Fitting a minibinder to a bacterial anti-sigma factor antagonist

This site on a bacterial anti-sigma factor antagonist mixes leucines and a phenylalanine with serines and basic side chains. A binder must cover the nonpolar groups while offering partners to any polar groups it takes away from water. Every structure here is predicted, and every outcome rests on a computed score for the interface, with nothing measured.

Target sequence: MKYTLEPFKHCDLVKISGRIDSATYPELEAALNELLEAGHFNIVLDMSEVEFISSAGLRLLINVQKACRKLDRGELVLAAPSERVRSALDLAGFIPLFRIEDDVLHAVGSF

Starting binder, 73 residues: MSKISRLIERLLDKFGGRSDDAEELAEEVKRAIREEFREEGVNLLDDDAQDEVLDIFERIEEEAERRARERRQ

The binder meets the target with its second and third helices and the loop between them. Each mutant is made from and compared with the reference, the best design so far, which at first is the starting binder. All mutations are in the binder, and target residues are identified as such.

Arginine in place of Glu62 leaves computed binding about the same. Neither side chain keeps a contact with the target from this position on helix 3, which probably explains why reversing the charge matters so little. The reference is unchanged.

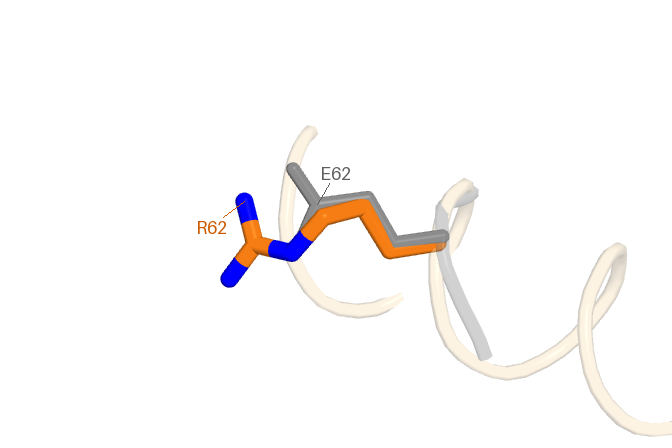
Arginine in place of Glu62, with the old side chain gray and the new one orange; target residues, blue in these close-ups, are too distant to appear here. Throughout, dashed lines are the polar contacts of just the one model drawn; the text follows the consensus of the predictions, so the two can differ.

With asparagine in place of Phe57 and serine in place of Glu61, the mutant scores far below the reference. On helix 3, Phe57 lies against the target's Leu91 and Ala92, while Glu61 meets the target's Ser54 and hydrogen-bonds to the side chain and backbone of its Ser55. The mutant cannot be placed reliably, so its contacts are unknown. Shorter side chains plausibly give up both the nonpolar cover and the hydrogen bonds.

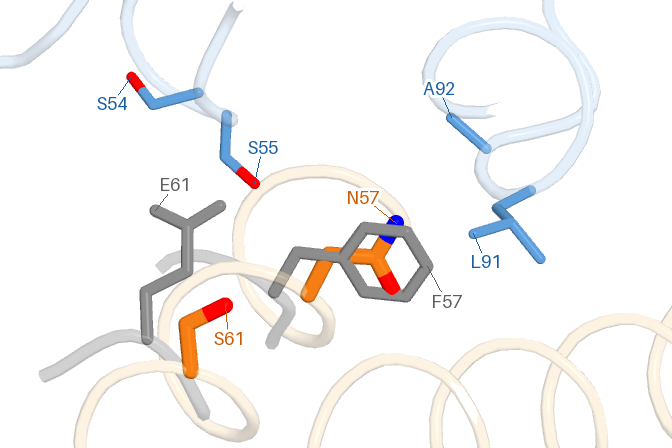
Asparagine in place of Phe57 and serine in place of Glu61, with target Ser54, Ser55, Leu91 and Ala92.

Phenylalanine in place of Leu54, together with leucine in place of Glu58, is predicted to diminish binding. Leu54, in helix 3, touches the target's Ser55, Arg59 and Phe94, and the ring also reaches target Leu58 and Ile62. The new leucine rests against target Ser55 and Ala56. However, the binder's Asp51 loses its salt bridge to target Arg59, a cost that may outweigh the added packing.

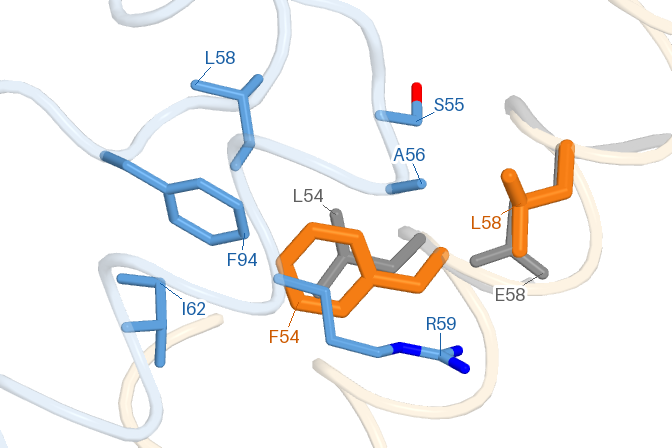
Phenylalanine in place of Leu54 and leucine in place of Glu58, with target Ser55, Ala56, Leu58, Arg59, Ile62 and Phe94.

A mutant with arginine in place of Lys3 and alanine in place of Glu35 scores about level with the reference. These positions, on helices 1 and 2, have no lasting contact with the target before or after. Neither mutation is kept.

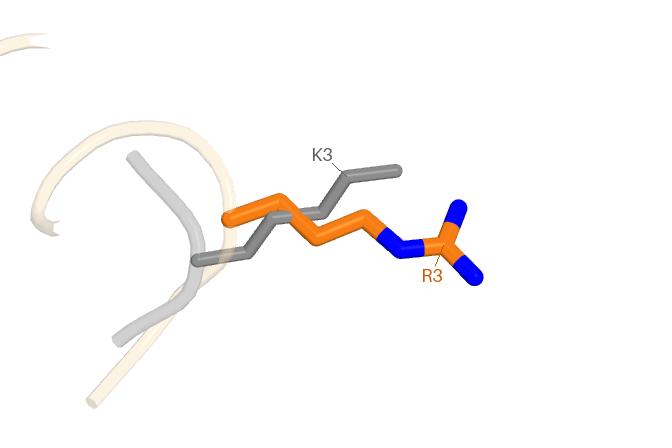
Arginine in place of Lys3, with no target residue near enough to draw.

With leucine in place of Glu61, computed binding goes down sharply. Leucine cannot reproduce the glutamate's hydrogen bonds to the target's Ser55, and the prediction no longer settles on a trustworthy complex. Because this mutation stands alone, it singles out Glu61 as important, most likely for its carboxylate.

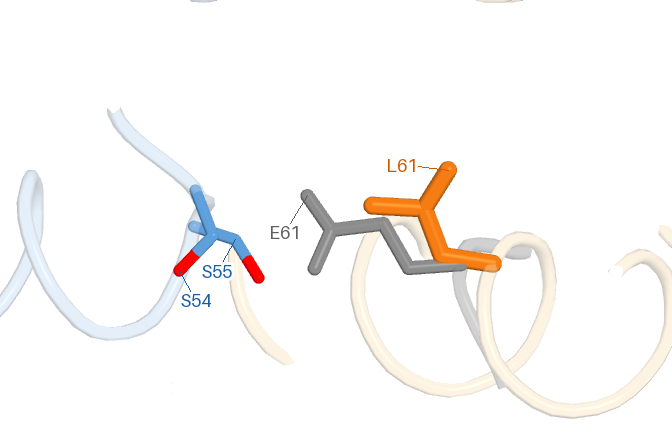
Leucine in place of Glu61, overlaid on the earlier design's pose beside target Ser54 and Ser55.

The next mutant has lysine in place of Glu27, threonine in place of Asp47 and arginine in place of Gln50, and the modelled interaction gets weaker. The salt bridges from Glu27 to target Arg84 and from Asp47 to target Lys66 disappear, as does that from the unchanged Glu23 to target Arg19. The new arginine still lies against the target's Phe94 and Leu97 but lacks the glutamine's hydrogen bond to target Lys66. Making the binder more positive opposite these basic residues seems unfavorable, though no single mutation can be blamed.

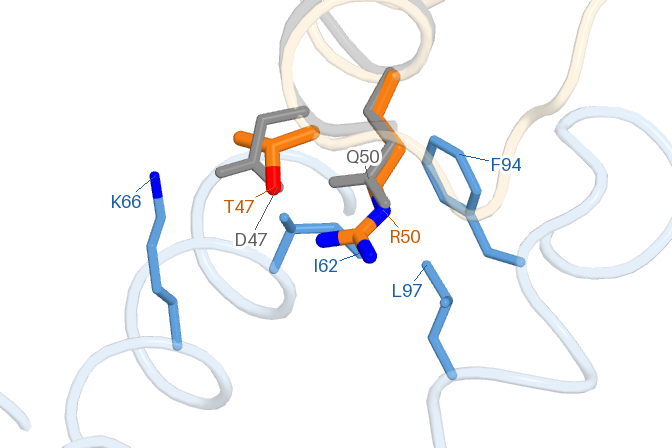
Arginine in place of Gln50 and threonine in place of Asp47, with target Ile62, Lys66, Phe94 and Leu97.

Glutamate in place of Asp47 and tyrosine in place of Leu54 give a mutant that is far inferior by the score. Its position on the target is too uncertain for contacts to be read. Glutamate retains the charge that pairs with target Lys66, so suspicion falls on fitting a large, hydroxyl-bearing ring beside target Arg59 and Phe94. The longer acid could also contribute.

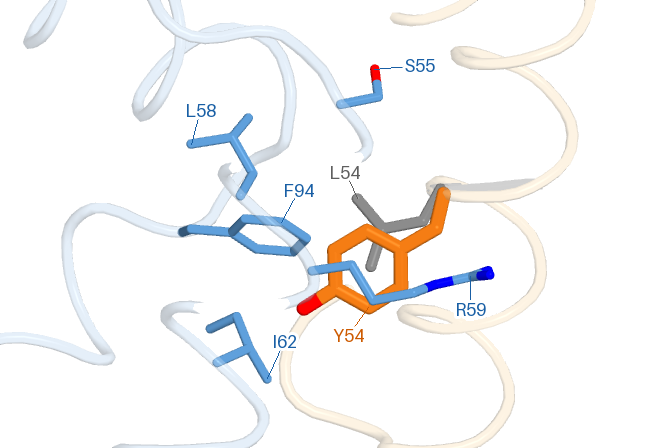
Tyrosine in place of Leu54, with target Ser55, Leu58, Arg59, Ile62 and Phe94.

Valine in place of Gln50, with isoleucine in place of Phe57, is predicted to diminish binding greatly. In the reference, Gln50 links the target's Lys66 with its Phe94 and Leu97, and Phe57 covers target Leu91 and Ala92. No dependable arrangement emerges for the mutant. Both replacements are nonpolar, but they may lack the necessary reach, and valine's side chain cannot hydrogen-bond.

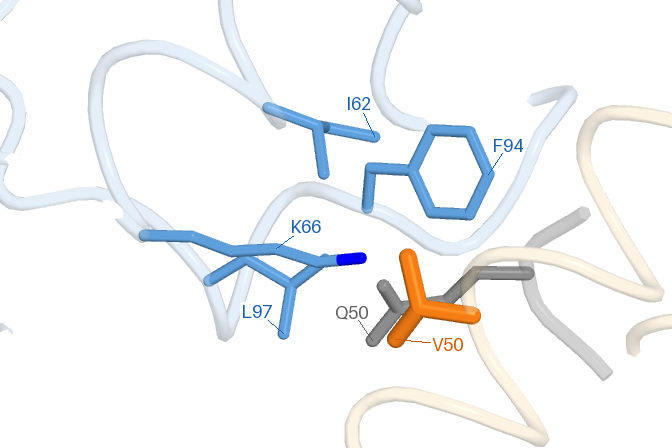
Valine in place of Gln50, with target Ile62, Lys66, Phe94 and Leu97.

With isoleucine in place of Val53, computed binding goes up. Valine on helix 3 touches the target's Ala92, whereas isoleucine, one carbon larger, reaches its Phe94. Contact with that ring probably accounts for the gain, which comes even though the binder's Glu27 loses its salt bridge to target Arg84. This mutant becomes the reference.

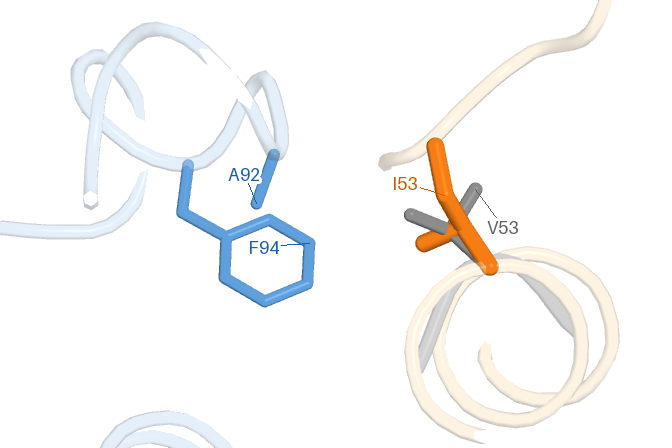
Isoleucine in place of Val53, with target Ala92 and Phe94.

The combination of phenylalanine in place of Leu54 and tyrosine in place of Phe57 scores below the new reference. Phenylalanine again reaches target Leu58 and Ile62, and the binder's Asp51 and Glu58 gain contacts. Yet the tyrosine keeps target Ala92 without Leu91, and the binder's Ile53 comes away from target Phe94. Added contacts apparently do not make up for those displaced.

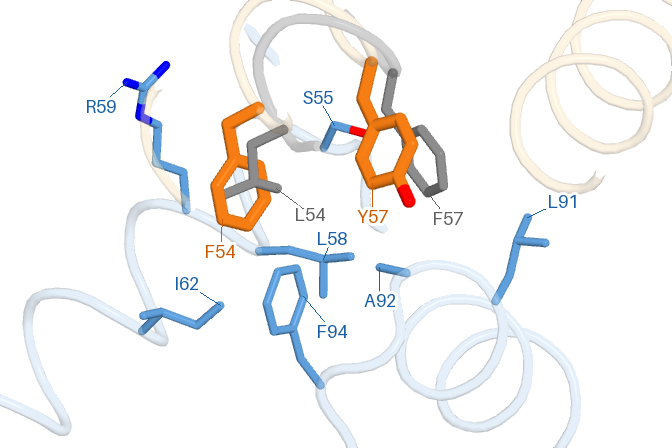
Phenylalanine in place of Leu54 and tyrosine in place of Phe57, with target residues including Leu58, Ile62, Leu91, Ala92 and Phe94.

With isoleucine in place of Ser19, proline in place of Leu44 and lysine in place of Arg71, the modelled interaction gets stronger. Of these positions only 44, in the loop before helix 3, touches the target. Leucine meets the target's Gly93, while proline meets its Phe94 too, and the binder's Ile53 gains contact with target Ala92. Proline restricts the backbone and may hold the loop in a suitable shape. All three mutations are carried forward.

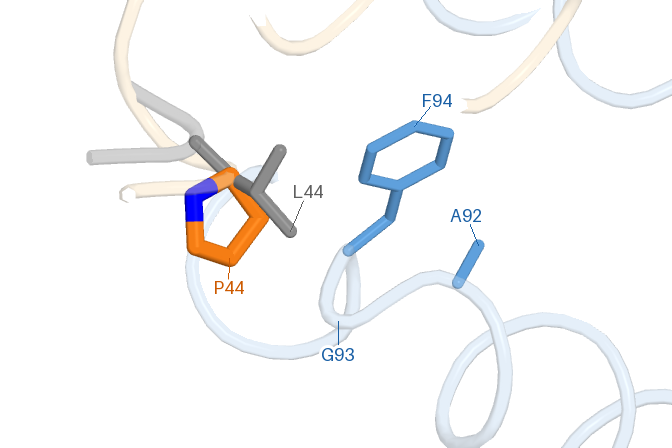
Proline in place of Leu44, with target Ala92, Gly93 and Phe94.

Arginine in place of Leu7 makes no appreciable difference to the score. This helix 1 position stays out of the interface. Elsewhere, the binder's Arg34 shifts its packing from target Leu91 to Ala92, and the binder's Lys30 meets that leucine, with no evident net benefit. The mutation is not retained.

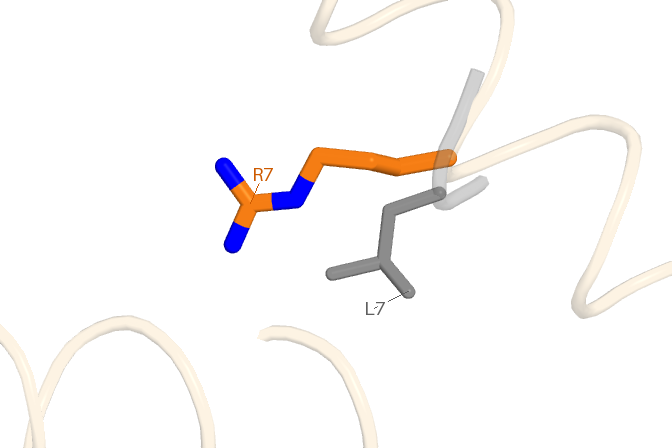
Arginine in place of Leu7, with no target residue within drawing range.

A mutant carrying aspartate in place of Glu27, valine in place of Ile53 and asparagine in place of Phe57 is inferior by the score. The aspartate makes fuller contact with target Leu91, and the valine still meets target Ala92 and Phe94. Asparagine, however, loses target Leu91 and only grazes target Ser55 and Ala92. The missing ring is a plausible cause, although the other mutations may share the cost.

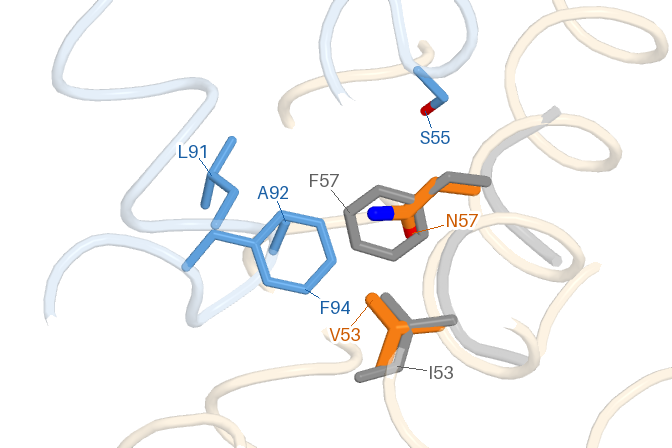
Valine in place of Ile53 and asparagine in place of Phe57, with target Ser55, Leu91, Ala92 and Phe94.

With alanine in place of Glu35 and valine in place of Ile53, computed binding goes down. Valine keeps the target's Ala92 but loses its Phe94. Position 35 lies outside the interface, and the same alanine appears in an earlier neutral mutant, so the shorter side chain at 53 is the likely cause.

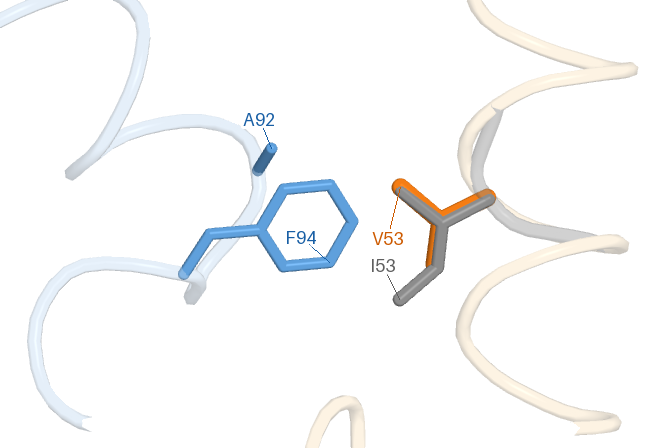
Valine in place of Ile53, with target Ala92 and Phe94.

Threonine in place of Arg34 and glutamine in place of Glu61 make the modelled interaction much weaker. On helix 2, threonine exchanges the arginine's packing against target Leu91 for a hydrogen bond to that residue's backbone. Glutamine loses hold of target Ser54 and Ser55, and the binder's Ile53 leaves target Ala92. Since glutamine is nearly the same size as glutamate, the result suggests that the charged acceptor matters, although the threonine's effect cannot be separated.

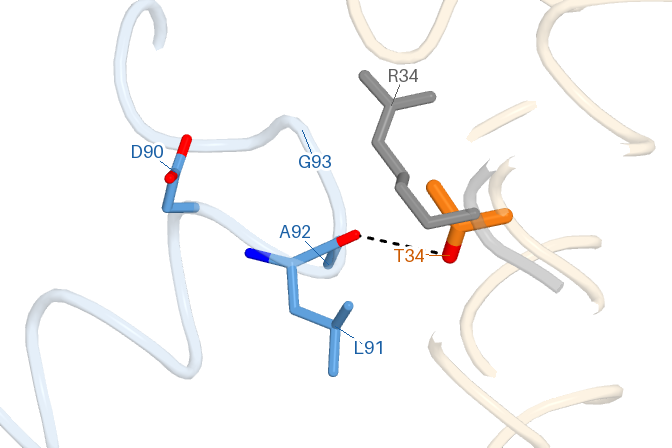
Threonine in place of Arg34, with target Asp90, Leu91, Ala92 and Gly93.

Leucine in place of Pro44 is predicted to diminish binding. Where proline sits against the target's Gly93 and Phe94, leucine merely brushes its Ala92 and Gly93, and the binder's Ile53 loses target Ala92. The binder still carries Ile19 and Lys71, so this reversal isolates a contribution from the proline.

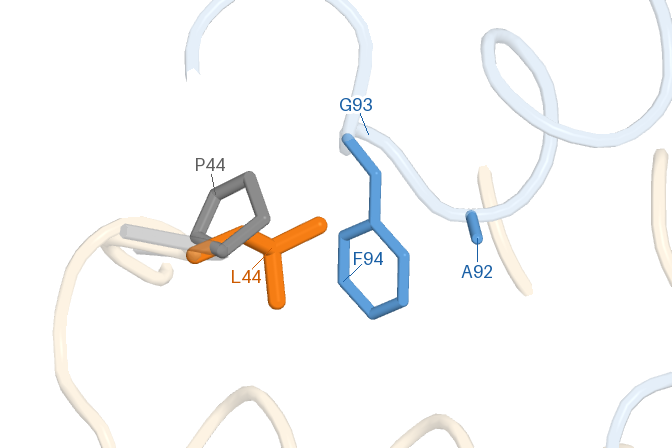
Leucine in place of Pro44, with target Ala92, Gly93 and Phe94.

With leucine in place of Arg31 and serine in place of Leu54, the mutant scores far below the reference. The binder docks differently, with position 31 on helix 2 meeting the target's Ala88 instead of its Leu91. In the reference, Leu54 touches target Ser55, Leu58, Arg59 and Phe94, whereas serine holds no contact. Removing this nonpolar anchor may be what lets the binder shift, though the lost arginine could also matter.

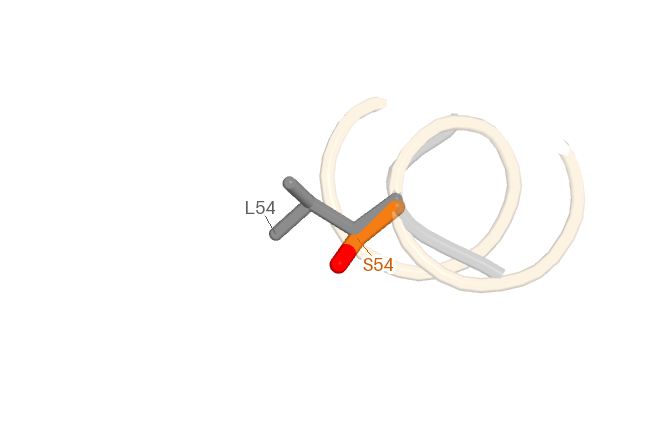
Serine in place of Leu54, with the old binder overlaid on the new pose and no target residue close enough to show.

Proline in place of Gly17 leaves the modelled interaction essentially unchanged. The two residues differ greatly in backbone freedom, but neither engages the target from this spot in helix 1. The reference stays as it is.

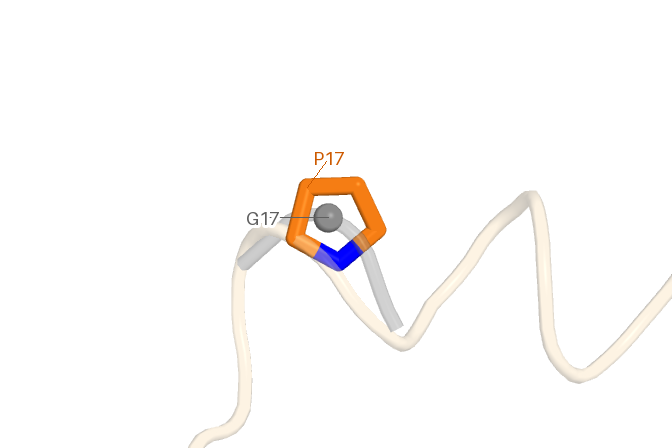
Proline in place of Gly17, with no target residue near enough to appear.

Serine in place of Ile56, together with alanine in place of Glu58, is predicted to boost binding. Both lie on helix 3, where position 56 has no steady contact either way. Glu58 only skims the target's Ser55 and Arg59, while the alanine makes a backbone hydrogen bond with that serine. On helix 2, Lys30 gains contact with target Leu91, and Arg34 settles against target Ala92 and hydrogen-bonds to its backbone. Smaller side chains may let the binder seat more closely, but neither mutation is tested alone. Both are kept.

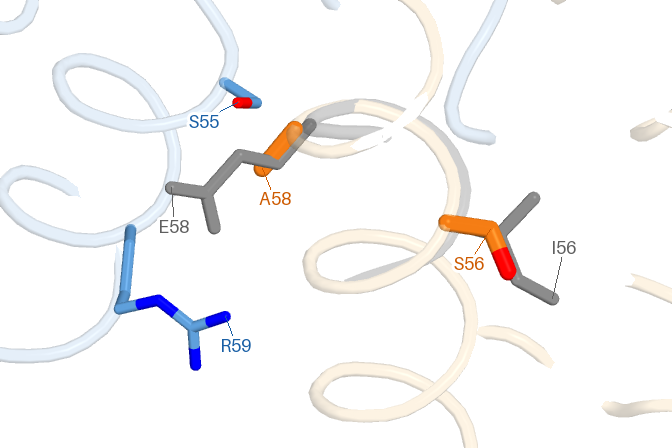
Alanine in place of Glu58 and serine in place of Ile56, with target Ser55 and Arg59.

This mutant is the best design overall. It carries Ile19, Pro44, Ile53, Ser56, Ala58 and Lys71, scores far above the starting binder, and has a confidently predicted interface.

Final binder: MSKISRLIERLLDKFGGRIDDAEELAEEVKRAIREEFREEGVNPLDDDAQDEILDSFARIEEEAERRAREKRQ

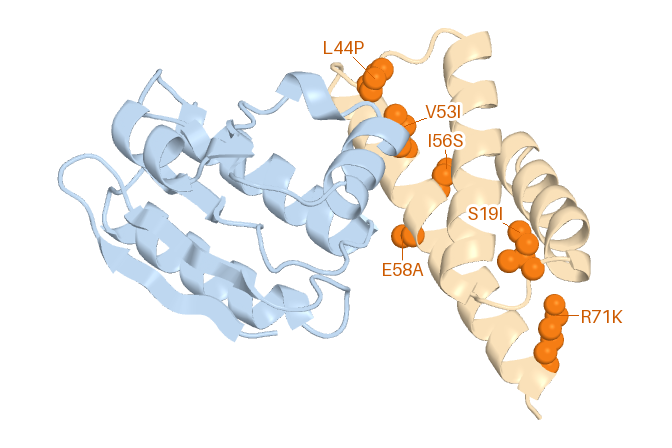
The whole final complex, with the target pale blue, the binder pale orange and the side chains that differ from the start as orange spheres.

The predictions favor a closely fitted nonpolar center over the target's Leu91, Ala92, Gly93 and Phe94. On the binder, this means proline at 44, isoleucine at 53, leucine at 54 and phenylalanine at 57. Single mutations support the first two choices. Every mutant that replaces Leu54 or Phe57 scores lower, whether the side chain grows or shrinks, though each also carries another mutation.

Beside that center, the predictions favor glutamate at binder position 61, hydrogen-bonded to the target's Ser55. They also favor acidic or neutral polar partners for the basic residues around the site. In the final model, Glu23 pairs with target Arg19 and Arg84, Asp47 and Gln50 with target Lys66, and Asp51 and Asp55 with target Arg59. The binder's own Lys30, Arg31 and Arg34 lie against target Leu91, with Arg34 also bonding to the nearby target backbone. Not every acid is needed, since alanine at binder position 58 does well in company with serine at 56.

The changes to avoid, by these predictions, are removing the binder's carboxylate at 61, putting an aromatic ring or a small polar group at 54, replacing the phenylalanine at 57, and adding positive charge opposite the target's basic residues. Mutants altered only away from the interface leave computed binding about where it was.